Interviewer: The target is odorant-binding protein 44a, isoform A, from Cyclorrhapha.

Target sequence: MKNAVAILLCALLGLASASDYKLRTAEDLQSARKECAASSKVTEALIAKYKTFDYPDDDITRNYIQCIFVKFDLFDEAKGFKVENLVAQLGQGKEDKAALKADIEKCADKNEQKSPANEWAFRGFKCFLGKNLPLVQAAVQKN

Starting minibinder sequence: QLSEEELRKKREKEERREEDRKLYERIKKAYEEAKENGELSLLGQAFISFLLQMWLLLAADDQ

Predicted complex (target, then binder):
């Protein structure tokens, strides 16, 4: 019985690891965005900010980001970031997935602070953006 | 009266959509230039590309 339980647990973990992450499509993103904006009560003012890559640190935005990550199977409220799924979804068309994974792991913390899930998800989101966002935002504000 | 108000709101919505489309193109161009110039990290390229896809759907959804 103990050996059967151990084999079953390994098989379950192996099946989960061997399961291909189903890449989310533009239609999936559209659905997630609409549903998450509604459930998080995102306002028109916040949508205008998001269009310029401005993500204020408030509960509505944190909930919205968590909701999208959860629907994309990139984040779990209890277990945190799903690094392999992040690599799969973000790494399309990239040869060096190992380097991408290492960068993601620097941001996908294990919530040692024991933050609420929306804070945890948003912290990773901001880390993924890092210092790259100002380079793109400068063009938004040019002219 | 109500027809005039509805026409004004429709014109404002169309103007906002055009502004959003122009904004998207500026952001996309800036992203591609930064990528070409080697100014973006690997994660930054991947994640901003993902966000651009989300932004594109925002603009399309306003129809």
């Amino acid at each position: 019985m103990k050996n059967a339980v151990a084999i079953l647990l390994c098989a379950l973990l192996g099946l989960a690891s061997a399961s291909d992450y189903k890449l989310r499509t533009a239609e999936d993103l559209q659905s997630a965005r609409k549903e998450c904006a509604a459930s998080s009560k995102v306002t028109e003012a916040l949508i205008a900010k998001y269009k310029t890559f401005d993500y204020p640190d408030d509960d509505i935005t944190r909930n919205y980001i968590q909701c999208i990550f959860v629907k994309f199977d990139l984040f779990d409220e209890a277990k945190g970031f799903k690094v392999e799924n992040l690599v799969a979804q973000l790494g399309q068309g990239k040869e060096d997935k190992a380097a991408l994974k290492a960068d993601i792991e620097k941001c996908a913390d294990k919530n040692e602070q024991k933050s609420p899930a929306n804070e945890w998800a948003f912290r990773g989101f901001k880390c993924f953006l890092g210092k790259n966002l100002p380079l793109v935002q400068a063009a938004v504000q040019k002219n | 009266q109500l027809s005039e108000e509805e026409l004004r709101k429709k014109r404002e919505k169309e103007e906002r959509r055009e502004e959003d489309r122009k904004l998207y193109e500026r952001i996309k161009k800036a992203y591609e230039e930064a990528k070409e110039n080697g100014e973006l990290s690997l994660l930054g390229q991947a994640f901003i590309s993902f966000l651009l896809q989300m932004w594109l759907l925002l603009a399309a959804d306003d129809q």

Designer: All structures here are computed, and so is every verdict on whether a mutation strengthens, weakens or maintains binding; none is measured.

Interviewer: What does L42->P do, at the start of the binder's second helix?

Designer: It is predicted to be tolerated. The leucine rests against the target's K94, A99 and L100, whereas proline only grazes the target's D103. Those leucine contacts seem dispensable, and proline is generally easiest to accommodate in a helix's first turn. The starting design stays in place.

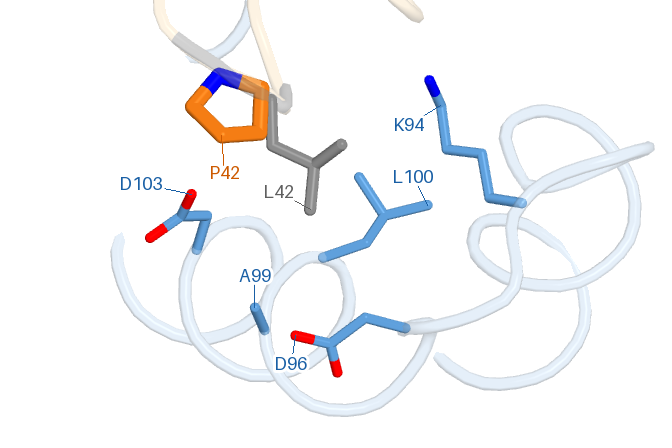
L42->P near the target's K94, A99, L100 and D103, with the old side chain in gray, the new one in orange and target residues in blue. Dashes in these pictures mark polar contacts in a single prediction; some don't hold up in repeat predictions, and the text doesn't count them.

Interviewer: And G44->E, a little further along that helix?

Designer: Computed binding goes up, making this the best design so far. Glycine hardly reaches the target's F128 and N132. Glutamate lies against the target's G130 and N132, and hydrogen bonds to N132 and to the backbone of K131 and N132. A carboxylate is a good partner for exposed backbone NH groups, which probably explains why it suits this target loop. Elsewhere, the binder's R26 gains a hydrogen bond to the backbone of the target's A139.

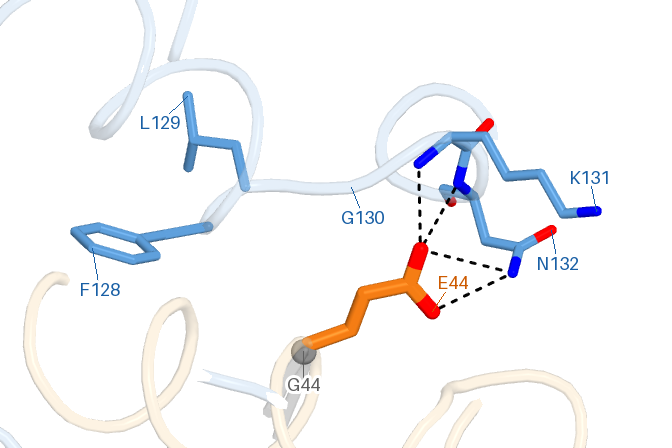
G44->E beside the target's F128, G130, K131 and N132.

Interviewer: With E44 in place, what about L42->F?

Designer: This mutation is predicted to be tolerated. Phenylalanine meets the same target residues as leucine, K94, A99 and L100, so the larger ring finds no new partner. Since proline also makes little difference, the binder's position 42 looks permissive. Leucine stays.

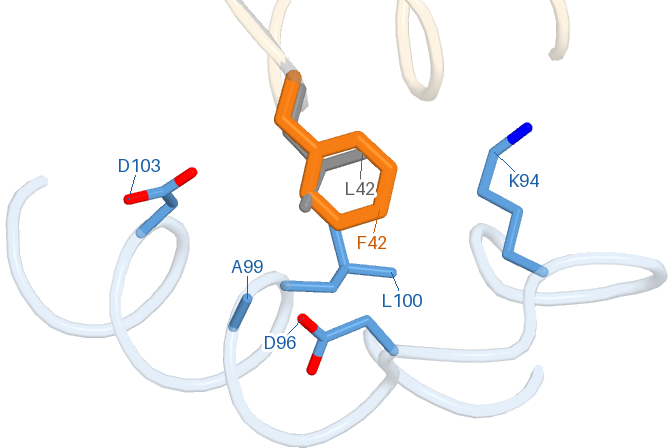
L42->F with the target's K94, A99 and L100.

Interviewer: How does L58->A fare, toward the far end of the second helix?

Designer: Computed binding holds about level. In the best design so far, the leucine leans on the target's R33, and alanine still reaches that residue. The extra bulk apparently contributes little in this setting, but removing it brings no clear gain, so the mutation is not kept.

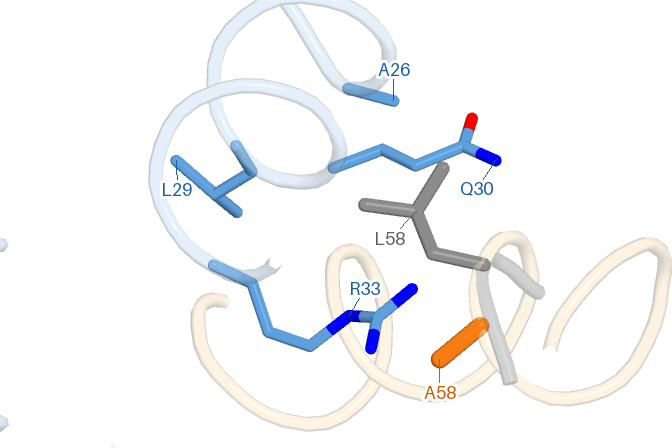
L58->A near the target's L29, Q30 and R33.

Interviewer: And L58->H at the same position?

Designer: It too is predicted to be tolerated. Histidine trades leucine's contact with the target's R33 for a light brush with that residue and the target's A26. Both a small side chain and a polar ring are accepted, suggesting that a snug hydrophobic fit is unnecessary here. The binder keeps L58.

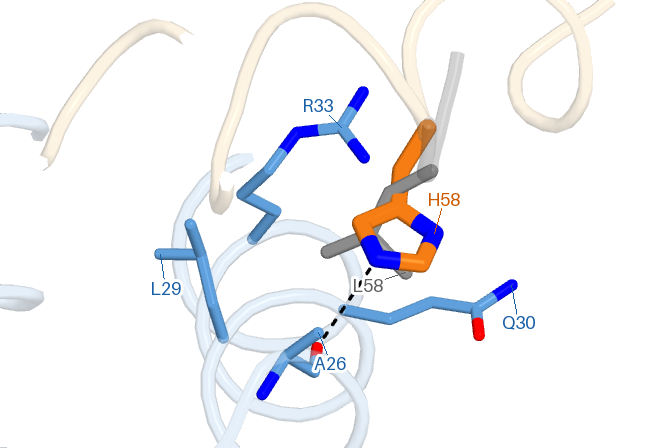
L58->H near the target's A26 and R33.

Interviewer: What happens with L23->V in the first helix together with F47->W in the second?

Designer: The pair is predicted to be advantageous and becomes the best design so far. The shorter valine mostly withdraws from the target's V140. At the binder's position 47, phenylalanine sits among the target's F69, L90, F125, F128 and L129. Tryptophan keeps F69, L90 and F128, gives up F125 and L129, and reaches L86. The binder's L51 also picks up the target's Y55. A broader ring may fill this hydrophobic pocket better, but neither mutation is tested alone, so the credit belongs to the pair.

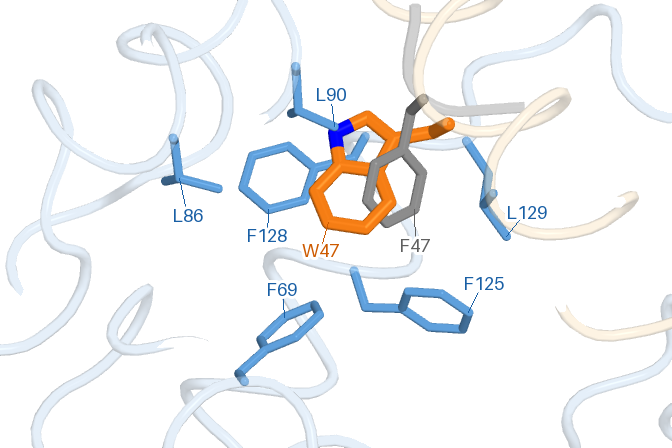
F47->W among the target's F69, L86, L90, F125, F128 and L129.

Interviewer: Now that the binder carries V23, E44 and W47, what does E44->G do?

Designer: It is predicted to destabilize the complex severely. The hydrogen bonds from this position to the target's K131 and N132 disappear, leaving glycine in faint contact with F128 and N132. The binder's E39 also loses its hold on the target's N132 and L135. The substitution has now been examined in both directions, and both favor glutamate, probably as an anchor on that loop and perhaps also because it supports a helix better than glycine. E44 stays.

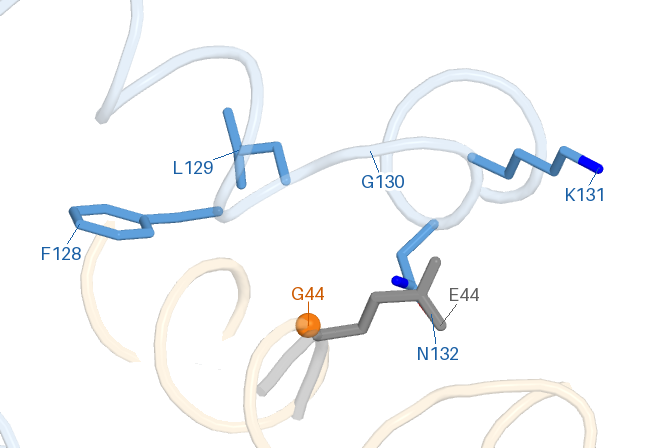
E44->G beside the target's F128, G130, K131 and N132.

Interviewer: What about L40->I, in the binder's connecting loop, with L57->E in the second helix?

Designer: Computed binding goes down sharply, and neither is kept. The binder's position 40 has only glancing contacts with either side chain. Its L57, however, lies across the target's L29, Q30 and R33, with a backbone hydrogen bond to R33, and glutamate retains only a slight touch on R33. Placing an acid near an arginine does not guarantee a salt bridge. The lost nonpolar contact is a plausible cause, although the loop mutation could contribute.

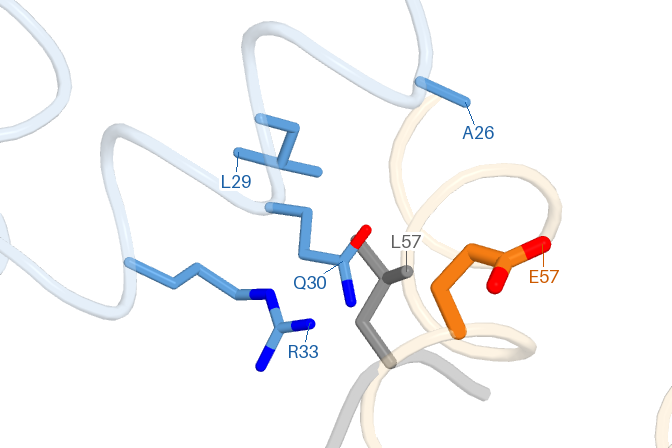
L57->E near the target's L29, Q30 and R33.

Interviewer: How about W55->Q, also in the second helix?

Designer: That is predicted to be damaging, so tryptophan stays. It does two jobs, resting against the target's K51 and F53 while hydrogen bonding to the backbone of K51. Glutamine still touches K51 but loses the hydrogen bond and F53. The site seems to suit an indole, which combines a broad nonpolar face with an NH donor.

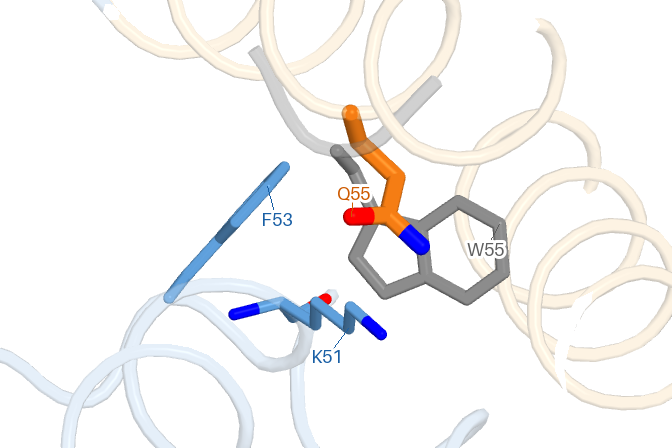
W55->Q with the target's K51 and F53.

Interviewer: In the first helix, what is the effect of R26->F?

Designer: Computed binding goes down a long way. The arginine hydrogen bonds to the backbone of the target's A139 and V140, near the end of a helix, where carbonyl groups tend to be available. Phenylalanine has no donor to offer them and settles against the target's N143 instead. That contact appears to be a poor replacement, and the binder keeps R26.

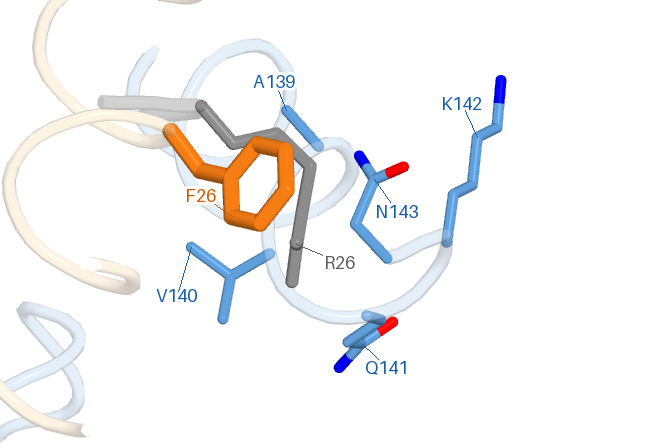
R26->F near the target's A139, V140 and N143.

Interviewer: And E39->Q in the loop, combined with A46->Q in the second helix?

Designer: Together they are predicted to be very damaging, and both are dropped. The binder's Q39 preserves glutamate's backbone hydrogen bond to the target's N132 and its contact with L135. The binder's A46 touches the target's L90, and glutamine adds a hydrogen bond to that residue's backbone and a contact with K94. These local gains do not explain the result. Crowding at position 46 or the loss of charge at 39 could matter, but this variant cannot separate them.

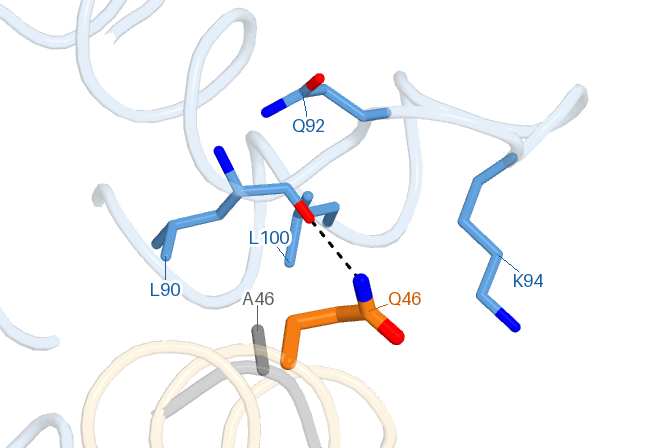
A46->Q near the target's L90, K94 and L100.

Interviewer: What does A59->I do, near the end of the second helix?

Designer: It is predicted to destabilize the complex greatly. Alanine just skims the target's K51, and isoleucine makes no consistent contact with the target, so the contacts say little about a drop this large. A bulky, beta-branched side chain may disturb the helix or its fit within the binder. Alanine remains.

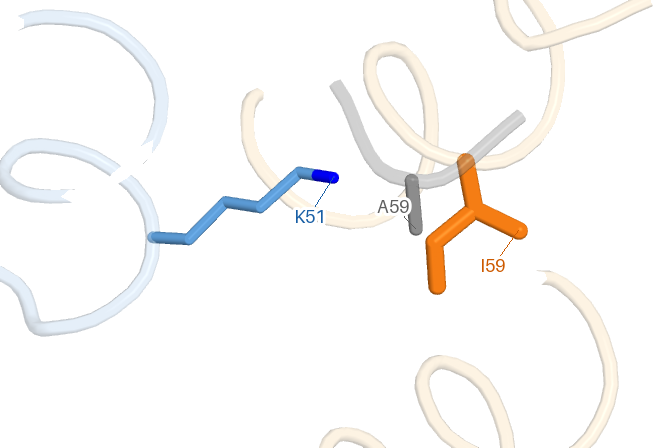
A59->I near the target's K51.

Interviewer: What about E19->D in the first helix, paired with A59->V?

Designer: Computed binding goes down steeply, so the best design so far is unchanged. Neither acid at the binder's position 19 has a lasting target contact, and valine loses alanine's faint contact with the target's K51. Valine is beta-branched like isoleucine, which fits a preference for alanine at 59. However, aspartate is a poorer helix former than glutamate, so either mutation could be responsible.

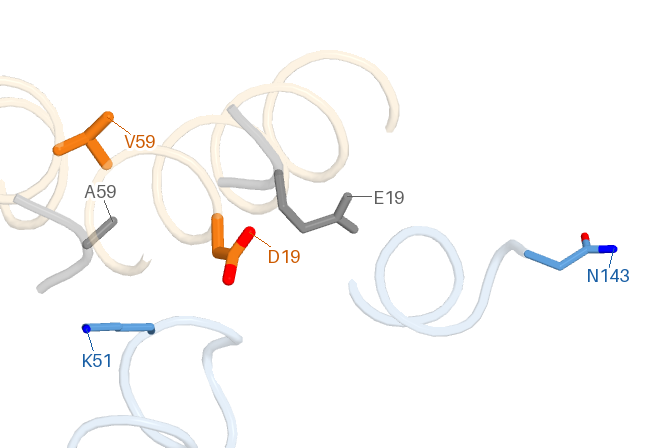
E19->D and A59->V with the target's K51 and N143.

Interviewer: And E19->R with S41->N in the loop?

Designer: This variant is predicted to be strongly damaging and is set aside. Arginine, like the glutamate it replaces, forms no regular contact with the target. Serine has none in this design either, and asparagine only brushes the target's D103. Elsewhere, the binder's W47 loses the target's L86. The contacts offer no clear explanation, though reversing a charge or altering the turn into the second helix might affect the binder's own shape.

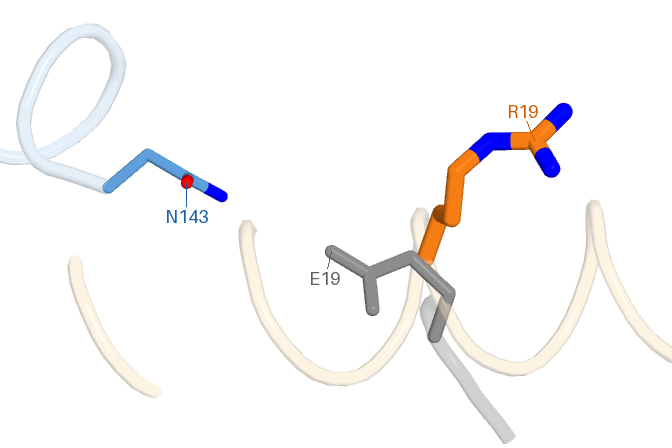
E19->R with the target's N143.

Interviewer: How does I27->Q turn out, in the first helix?

Designer: It is predicted to destabilize the complex considerably, and isoleucine is retained. Isoleucine nestles against the target's F53 and V140. Glutamine keeps F53, exchanges V140 for V136, and hydrogen bonds to the backbone of the target's K51. Meanwhile, the binder's W55 loses contact with the target's F53. The new hydrogen bond probably cannot repay the cost of putting a polar amide into this hydrophobic cluster.

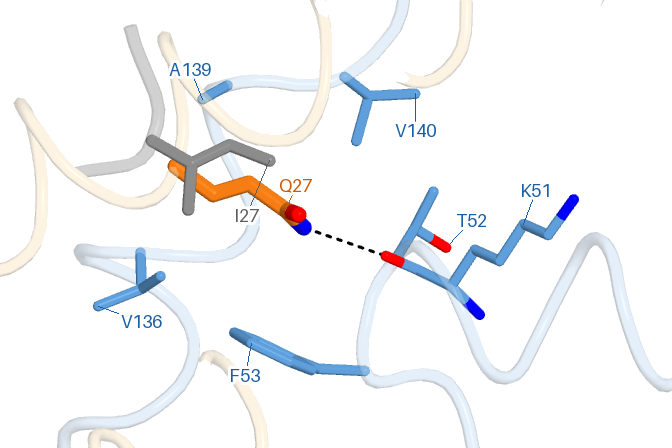
I27->Q among the target's K51, F53, V136 and V140.

Interviewer: What happens with R26->K?

Designer: Computed binding goes down markedly. Lysine keeps the positive charge but only grazes the target's A139 and V140, without arginine's hydrogen bonds to their backbone. Phenylalanine loses those bonds too, so the likely requirement is the reach and spread of donors in arginine's guanidinium group. The binder's R26 stays.

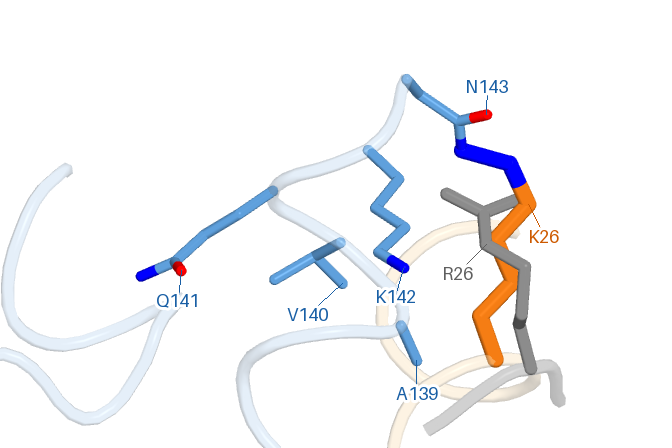
R26->K near the target's A139, V140 and N143.

Interviewer: And L58->D with D61->W, at the end of the second helix?

Designer: The combination is predicted to be highly damaging and is not adopted. In the best design so far, the binder's L58 touches the target's R33, I47, Y50 and K51. Aspartate keeps K51 and forms a salt bridge with R33. Tryptophan replaces the salt bridges from the binder's D61 to the target's R33 and K34 with contacts to R33, A37 and I47. The binder's D62 also loses its salt bridge to the target's K51. Weaker charge pairing may be the problem. Still, the tolerance of alanine and histidine at 58 comes from an earlier design and does not clear aspartate, so the blame cannot be assigned.

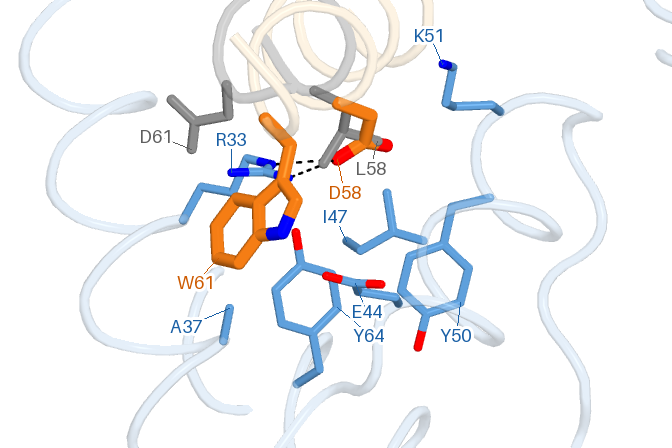
L58->D and D61->W near the target's R33, A37, I47, Y50 and K51.

Interviewer: Which design comes out best overall?

Designer: The one carrying L23->V, G44->E and F47->W. Its predicted binding is far better than that of the starting design, and its modelled interface is confident.

Final sequence: QLSEEELRKKREKEERREEDRKVYERIKKAYEEAKENGELSLLEQAWISFLLQMWLLLAADDQ

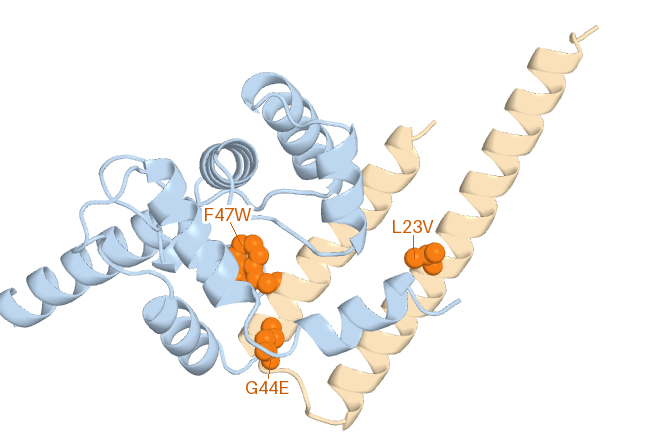
The final complex, with the target in pale blue, the binder in pale orange and the side chains that differ from the start as orange spheres.

Interviewer: What does this target want from a binder?

Designer: The predictions favor a hydrophobic core with well-placed polar anchors. In the core, the binder's W47, favored together with V23, sits among the target's F69, L86, L90 and F128. The binder's L43, I48 and L51 add nonpolar contacts, though they are not varied here. Against the target's F53, the predictions prefer isoleucine at binder position 27 and tryptophan at 55 over glutamine.

The best-supported anchors are the binder's E44, bonded to the target's K131 and N132, and its R26, bonded to the backbone of the target's A139 and V140. With less certainty, the predictions favor keeping the binder's L57 against the target's L29, and its acidic D61 and D62 facing the target's R33, K34 and K51.

Binder position 42 looks flexible, and 58 accepts alanine or histidine, at least in an earlier design. The predictions argue against glycine at 44, lysine or phenylalanine at 26, and beta-branched residues at 59. They also caution against assuming that an extra hydrogen bond will help, or that a residue with little target contact is free to change.